# Fitting an antibody to a hydrophobic patch on a CheW-like domain

The antibody Fv covered a largely nonpolar surface of its target, a CheW-like domain-containing protein from Magnetococcales. There, a short helix and its proline-rich flanking loops lay beside strands bearing isoleucine and leucine.

Target sequence: MKPELVTPELLILLFHHQDSRLGIAARQVAHTQRWHPEHGLKNISYFHHCLHTGDSDPHYCDPYLLAPAARQHSNRALLVDRLQGVLALPYRQLHPWPPCLLPASQNPYWAIALPDTGAPILLLDLGRLLTARPPHLTGQDTPV

Starting antibody: VH: EVQLQQSGTVLARPGTSVKMSCKASGYTSSFTVDHWVKQRPGQGLEWIGSIFALIGLRNYKQKFKGKAKLTAVTSASTAYMEVNSLTNEDSAVYYCTRMDLTRPEEYWGQGTLVTVSA VL: DIQMTQTTSSLSASLGDRVTIGCRASQDIKNYLNWYQQKPDGAVRLLIYYASNLYSGVPSRFSGSGSGTHFSLTISNLEQEDIGTYFCHQMKTPHMTFGSGTKLEIK

Here is the predicted structure of the unmutated complex.
Amino acid sequence: MKPELVTPELLILLFHHQDSRLGIAARQVAHTQRWHPEHGLKNISYFHHCLHTGDSDPHYCDPYLLAPAARQHSNRALLVDRLQGVLALPYRQLHPWPPCLLPASQNPYWAIALPDTGAPILLLDLGRLLTARPPHLTGQDTPV
Amino acid sequence: EVQLQQSGTVLARPGTSVKMSCKASGYTSSFTVDHWVKQRPGQGLEWIGSIFALIGLRNYKQKFKGKAKLTAVTSASTAYMEVNSLTNEDSAVYYCTRMDLTRPEEYWGQGTLVTVSA
Amino acid sequence: DIQMTQTTSSLSASLGDRVTIGCRASQDIKNYLNWYQQKPDGAVRLLIYYASNLYSGVPSRFSGSGSGTHFSLTISNLEQEDIGTYFCHQMKTPHMTFGSGTKLEIK
């Protein structure tokens, strides 16, 4: 039985990159929308470019734009793939990102969630993601 | 009680490849990193690379990029390392070690001896 | 990469002695340092984690100290089974680096 006090939870937007499940705190995102060719790529950062782990340009099957809530990033968006929606994660499922896996100065991850069921979820900080790479200014890359 | 069991001694010809394994004999969490370490006779320990199998994150020492390939089968608690284009310089004992990322638990395998000779 | 230096490559001591093995990092690694023992047969075990914490099952005669760039491993009552080579290892960054090792022999 849970204690009378509510277990704190984090609301995340759940999306995918290759075979990994990823999340960004919902409070960091003002709104989402499906990407269309009419949007172009100006002021858009690609998710895979922000990780410093991607050595290839993956195919985006179902691209979405995440618009940041923070004013300092208000003219920028993050392009992600296969946005699935909002998930509530109890904080007890979160584990801090180990420093021995990525250098702290280049690490957009802050935690790994281990849900009771299903695959792990990698938790990212949107501010760090957008700061790590400038957006593409010419629109030469294609996400699909 | 957890033990890492590494695959047996390898006698190999130059130019060939070897794939060695590292399997836990008891329960370990999936929240672990495997490291691979090389030791030539009379020498110290040299780190090759690591794999965080849960998300497929790999790190290699620069000189081993393209030379060593790290993989894992999480459901079998087994990590693998393949070393290609073998030369006499690859003759060594290769250790695997598995570090838990949430607890101070660390396990070392017994080592795999690889001897490369014509 | 962070360089780990053990200036003493070999050390001879008598049973019951107190010995100290040093390790230096080329830059600040806080307390992200482990000490390992490699027995003559090649078996490796963890002794000390995060600079000063005794690993489970390791005799209390082993202790670690230091932070930042200077670290020490101390054996306070040397026994025959302590023969082997002792390595420090930094874990502040993804690329592990080991000290060159200090071989301990009993006179």

Numbering is sequential along each chain, and antibody residues are labelled heavy or light. Initially, heavy V33, F52, L57 and L101 gathered with light P94 around the target's helical L101, while heavy F31, L54 and I55 covered the neighboring patch of target I112, L114, P120 and L122. All structures and binding effects were computed rather than measured.

## 1. Heavy L57K

Heavy L57, in CDR-H2, rested against target L101. Changing it to lysine was predicted to weaken binding, so the starting design remained the current lead. The variant could not be placed reliably, but a charged amine probably suited this nonpolar neighbor poorly.

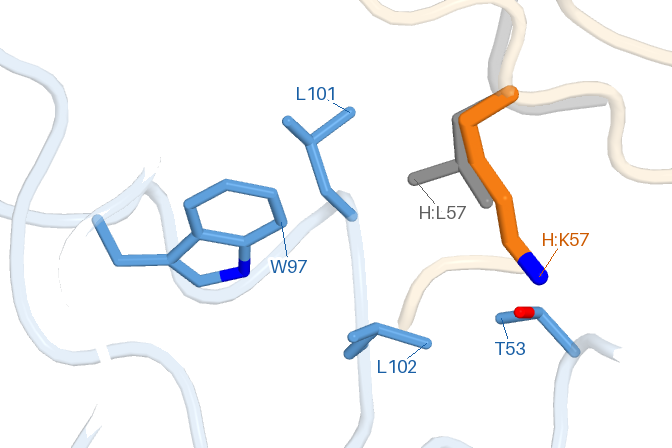
Heavy L57K overlaid on the earlier pose, with the old side chain gray, the new one orange, and target T53, W97, L101 and L102 blue. The close-ups each come from a single predicted structure, whose polar contacts are dashed; the text follows the consensus of the predictions, so the two can differ.

## 2. Heavy F52Y + heavy L101N

Heavy F52 touched target L101 and I112, and heavy L101 touched target P98 and L101. The pair was computed to be unfavorable, with no dependable geometry. Both changes brought polar groups toward target L101, and either might have been responsible.

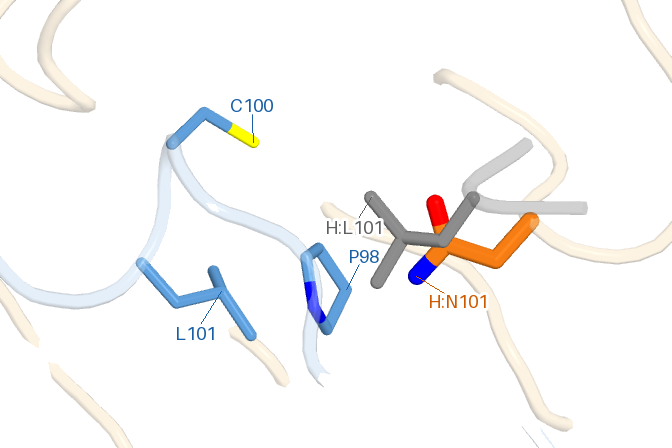
Heavy L101N overlaid on the earlier pose, beside target P98, C100 and L101.

## 3. Heavy L57T

Threonine replaced the heavy L57 side chain that lay against target L101. The modelled interaction got weaker, and the binding mode was uncertain. Shorter and more polar, threonine may have been unable to reproduce leucine's packing.

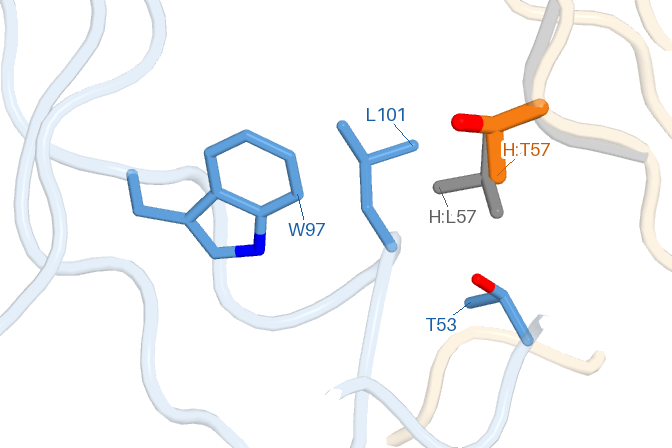
Heavy L57T superposed on the earlier pose, near target T53, W97 and L101.

## 4. Heavy L54W + heavy L57T

This variant combined the same threonine with tryptophan in place of heavy L54, which contacted target P120. The predicted effect was negative, and no trustworthy pose emerged. Since heavy L57T was unfavorable alone, the tryptophan's contribution remained unclear.

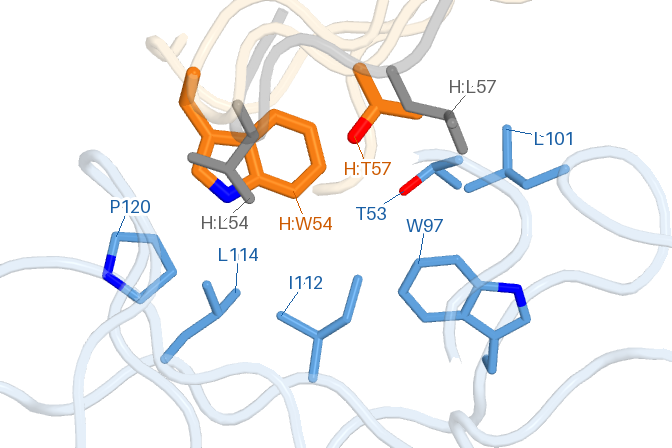
Heavy L54W + heavy L57T on the earlier pose, with target residues including W97, L101 and P120.

## 5. Heavy L57Y

Tyrosine put an aromatic ring where heavy L57 met target L101. This was expected to reduce affinity. Its contacts could not be established, but alongside lysine and threonine, the result suggested a preference for leucine's size and aliphatic character.

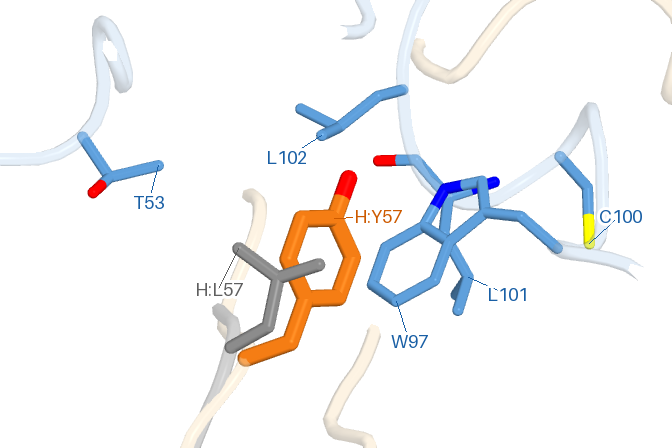
Heavy L57Y laid onto the earlier pose, near target W97, L101 and L102.

## 6. Heavy V33D + heavy L54V

Heavy V33 sat against target L101, and heavy L54 against target P120. Together the changes were predicted to weaken binding, leaving the pose unresolved. Burying aspartate beside a leucine was a plausible cost, although shortening heavy L54 could also have mattered.

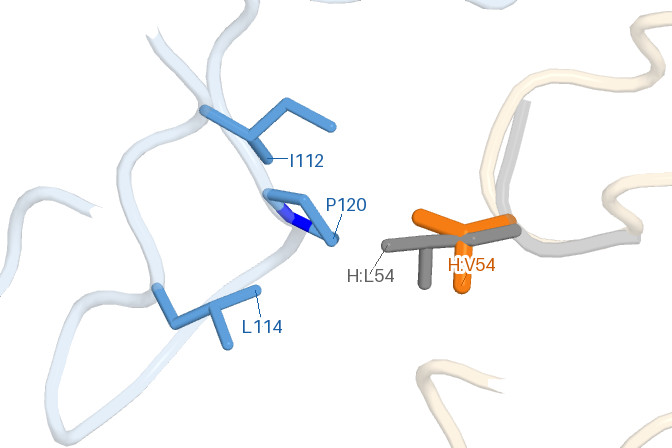
Heavy L54V on the earlier pose, with target I112, L114 and P120.

## 7. Light P94Y

Light P94, in CDR-L3, nestled along target C100, L101, L102 and P103. Tyrosine here was computed to be unfavorable and gave no reliable complex. Proline's compact ring may have both fitted this stretch and held the antibody loop in shape.

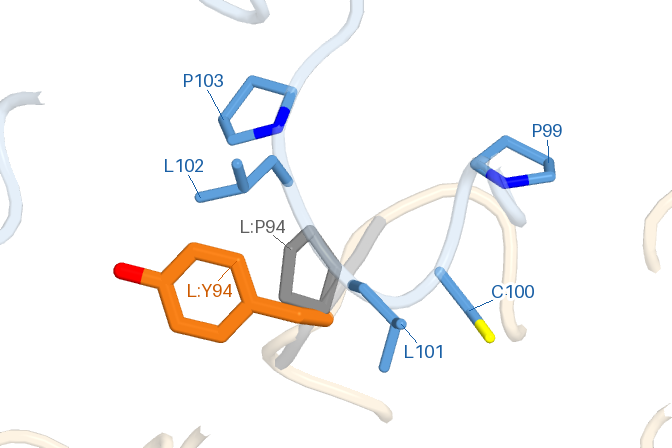
Light P94Y overlaid on the earlier pose, along target P99 through P103.

## 8. Heavy F31L

Heavy F31, in CDR-H1, leaned on target I112 and L114. With leucine, the modelled interaction got stronger, and this variant became the current lead. Leucine kept those neighbors and added target P120, while light M96 gained contact with target C100. A smaller, still hydrophobic side chain may have let the antibody settle more comfortably.

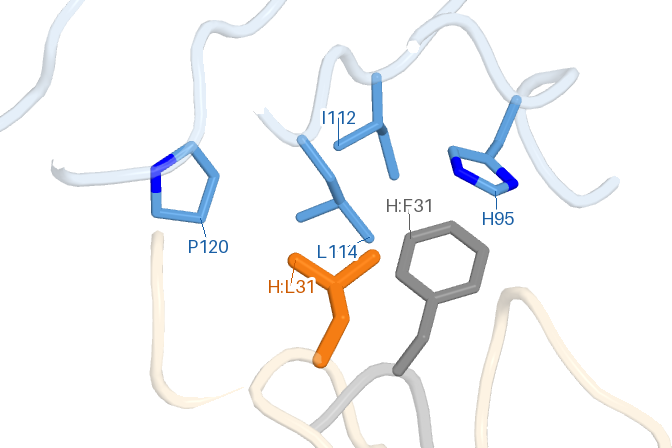
Heavy F31L with target H95, I112, L114 and P120.

## 9. Heavy F52N + heavy I55T

In the current lead, heavy F52 contacted target W97 and L101, while heavy I55 grazed target W97, Y109 and L122. The double change was expected to reduce affinity greatly. No convincing pose was found, but smaller, polar residues probably gave up hydrophobic coverage around target W97.

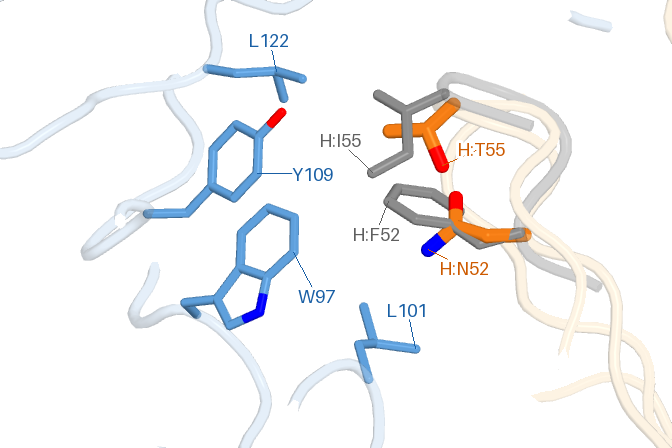
Heavy F52N + heavy I55T on the earlier pose, with target W97, L101, Y109 and L122.

## 10. Light K92Y

Light K92 only brushed target P99 and C100. Tyrosine left predicted binding essentially unchanged and was not kept. It made the same glancing contacts, suggesting that this side chain contributed little.

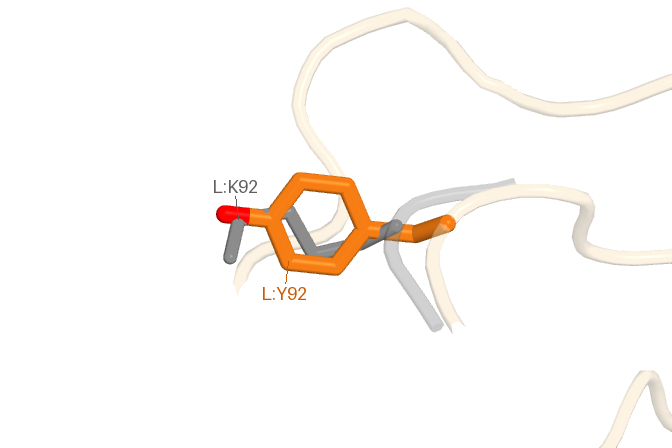
Light K92Y, with no target residue near enough to be drawn.

## 11. Heavy L54V + light Y32H

Heavy L54 now lay against target L122, and light Y32 against target P99. The predicted effect of changing both was strongly negative, and the new contacts were uncertain. Valine's shorter reach or the loss of tyrosine packing against proline could have contributed, but neither change was tested alone.

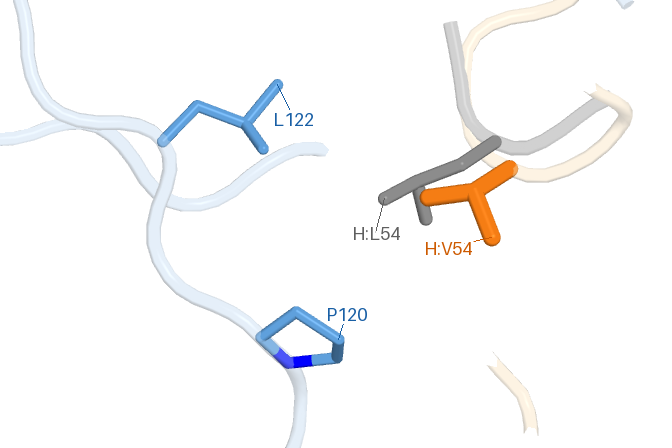
Heavy L54V superposed on the earlier pose, beside target P120 and L122.

## 12. Light T93G

Light T93 made marginal contact with target C100. Glycine was predicted to weaken binding. That marginal contact survived, but light P94 lost its packing against target C100, as did heavy T102 against target L114. Added backbone freedom may have loosened CDR-L3 and shifted the wider interface.

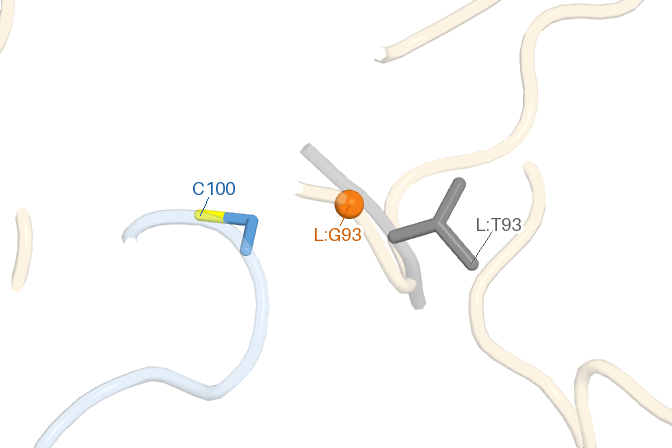
Light T93G beside target C100.

## 13. Heavy F52V + light Y32E

Two aromatic residues were replaced: heavy F52, against target W97 and L101, and light Y32, against target P99. The combination was computed to be highly unfavorable. Without a dependable pose the cause stayed uncertain, though lost ring surface and a charge beside proline were both plausible.

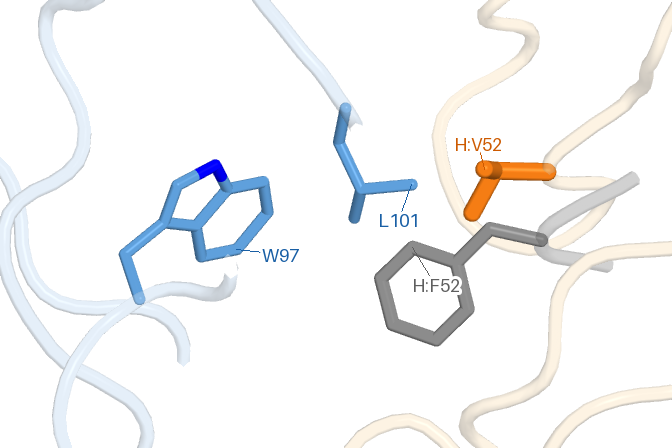
Heavy F52V with target W97 and L101.

## 14. Heavy T102P + light T93S

Heavy T102, in CDR-H3, contacted target H95 and L114, while light T93 skimmed target C100. The pair was expected to enhance affinity substantially, and both changes joined heavy F31L in the current lead.

Proline retained threonine's partners, and serine lightly touched target P99 and C100. Heavy M99 gained packing against target C100, while heavy L31 lost target I112. Proline may have stiffened CDR-H3 in a useful conformation, but its effect could not be separated from serine's.

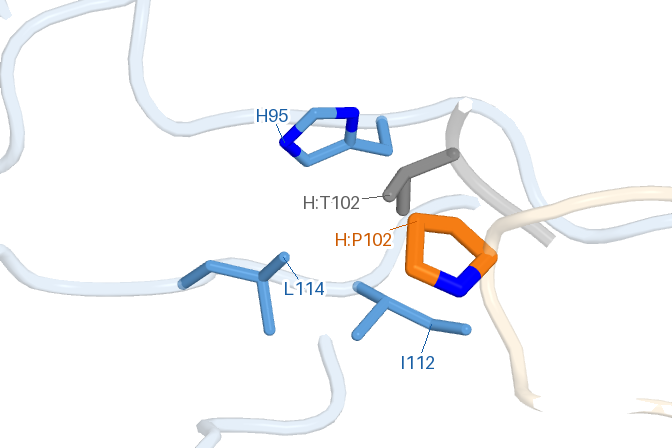
Heavy T102P with target H95, I112 and L114.

## 15. Light M91S

Light M91 lay at the fringe of target P99 and C100. With serine, the modelled interaction got much weaker. Those faint contacts persisted, but heavy M99 no longer packed against target C100. The light-chain methionine may therefore have acted indirectly, by supporting CDR-H3.

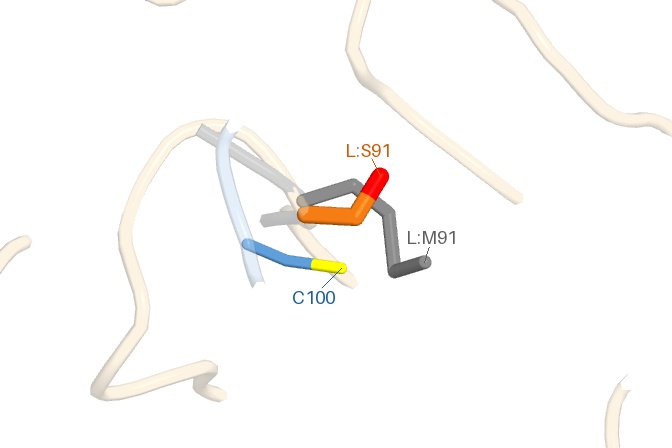
Light M91S beside target C100.

## 16. Heavy L31F

Heavy L31, now resting on target P120, was returned to phenylalanine. This was predicted to weaken binding markedly. The ring reached target I112, P120 and L122, yet heavy M99 lost its contact with target C100. Consistent with variant 8, extra bulk here seemed to compromise the fit at the helix.

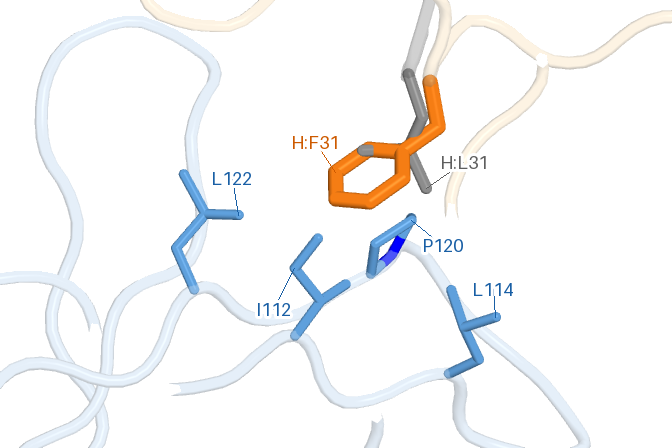
Heavy L31F with target I112, L114, P120 and L122.

## 17. Heavy L57R + heavy L101T

Heavy L57 covered target L101 and L102, and heavy L101 touched target P98, L101 and I112. The predicted effect was negative, and neither change was kept.

Arginine retained only target L102, and threonine only target L101. Heavy I55 came away from target W97, while target L101 lost its packing with light P94 and its backbone hydrogen bond from heavy N59. In exchange, heavy L31 reached target I112, heavy P102 reached target P98, and light M91 formed a backbone-to-backbone hydrogen bond with target C100. These gains apparently could not offset the poorer enclosure of target L101.

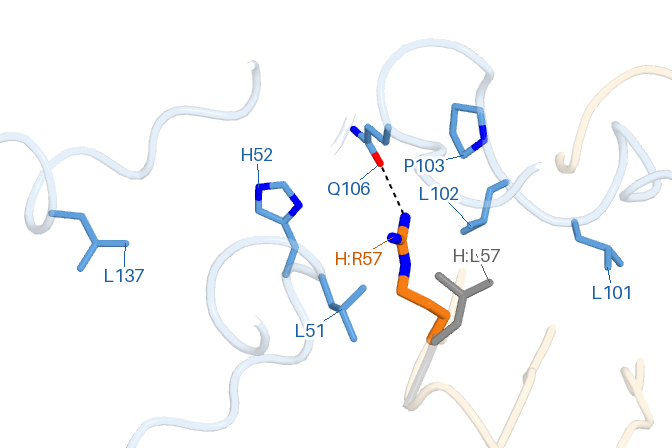
Heavy L57R among target residues including L101, L102 and P103.

## What the predictions favor at this surface

The best design was variant 14, carrying heavy F31L + heavy T102P + light T93S. It was predicted to bind much more strongly than the start, although its interface was modelled with only moderate confidence.

Final antibody: VH: EVQLQQSGTVLARPGTSVKMSCKASGYTSSLTVDHWVKQRPGQGLEWIGSIFALIGLRNYKQKFKGKAKLTAVTSASTAYMEVNSLTNEDSAVYYCTRMDLPRPEEYWGQGTLVTVSA VL: DIQMTQTTSSLSASLGDRVTIGCRASQDIKNYLNWYQQKPDGAVRLLIYYASNLYSGVPSRFSGSGSGTHFSLTISNLEQEDIGTYFCHQMKSPHMTFGSGTKLEIK

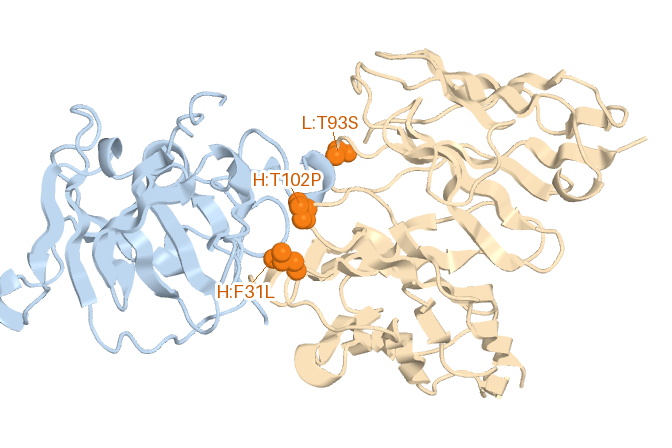
The final complex, with the target pale blue, the antibody pale orange, and side chains differing from the start as orange spheres.

The predictions favored a hydrophobic enclosure for target L101, built from aliphatic heavy V33, L57 and L101 and compact light P94, with heavy N59 hydrogen-bonding to its backbone. Heavy F52 and I55 covered target W97, light Y32 set its ring against target P99, and heavy M99 met target C100. Heavy L54 added packing and a backbone hydrogen bond at target S20.

Leucine was preferred to phenylalanine at heavy 31, and methionine to serine at light 91. Proline at heavy 102 and serine at light 93 were favored as a pair. The predictions argued against lysine, threonine or tyrosine at heavy 57, glycine at light 93 and tyrosine at light 94. On the evidence of combined changes, they also discouraged shrinking the other hydrophobic contact residues or making them polar or charged.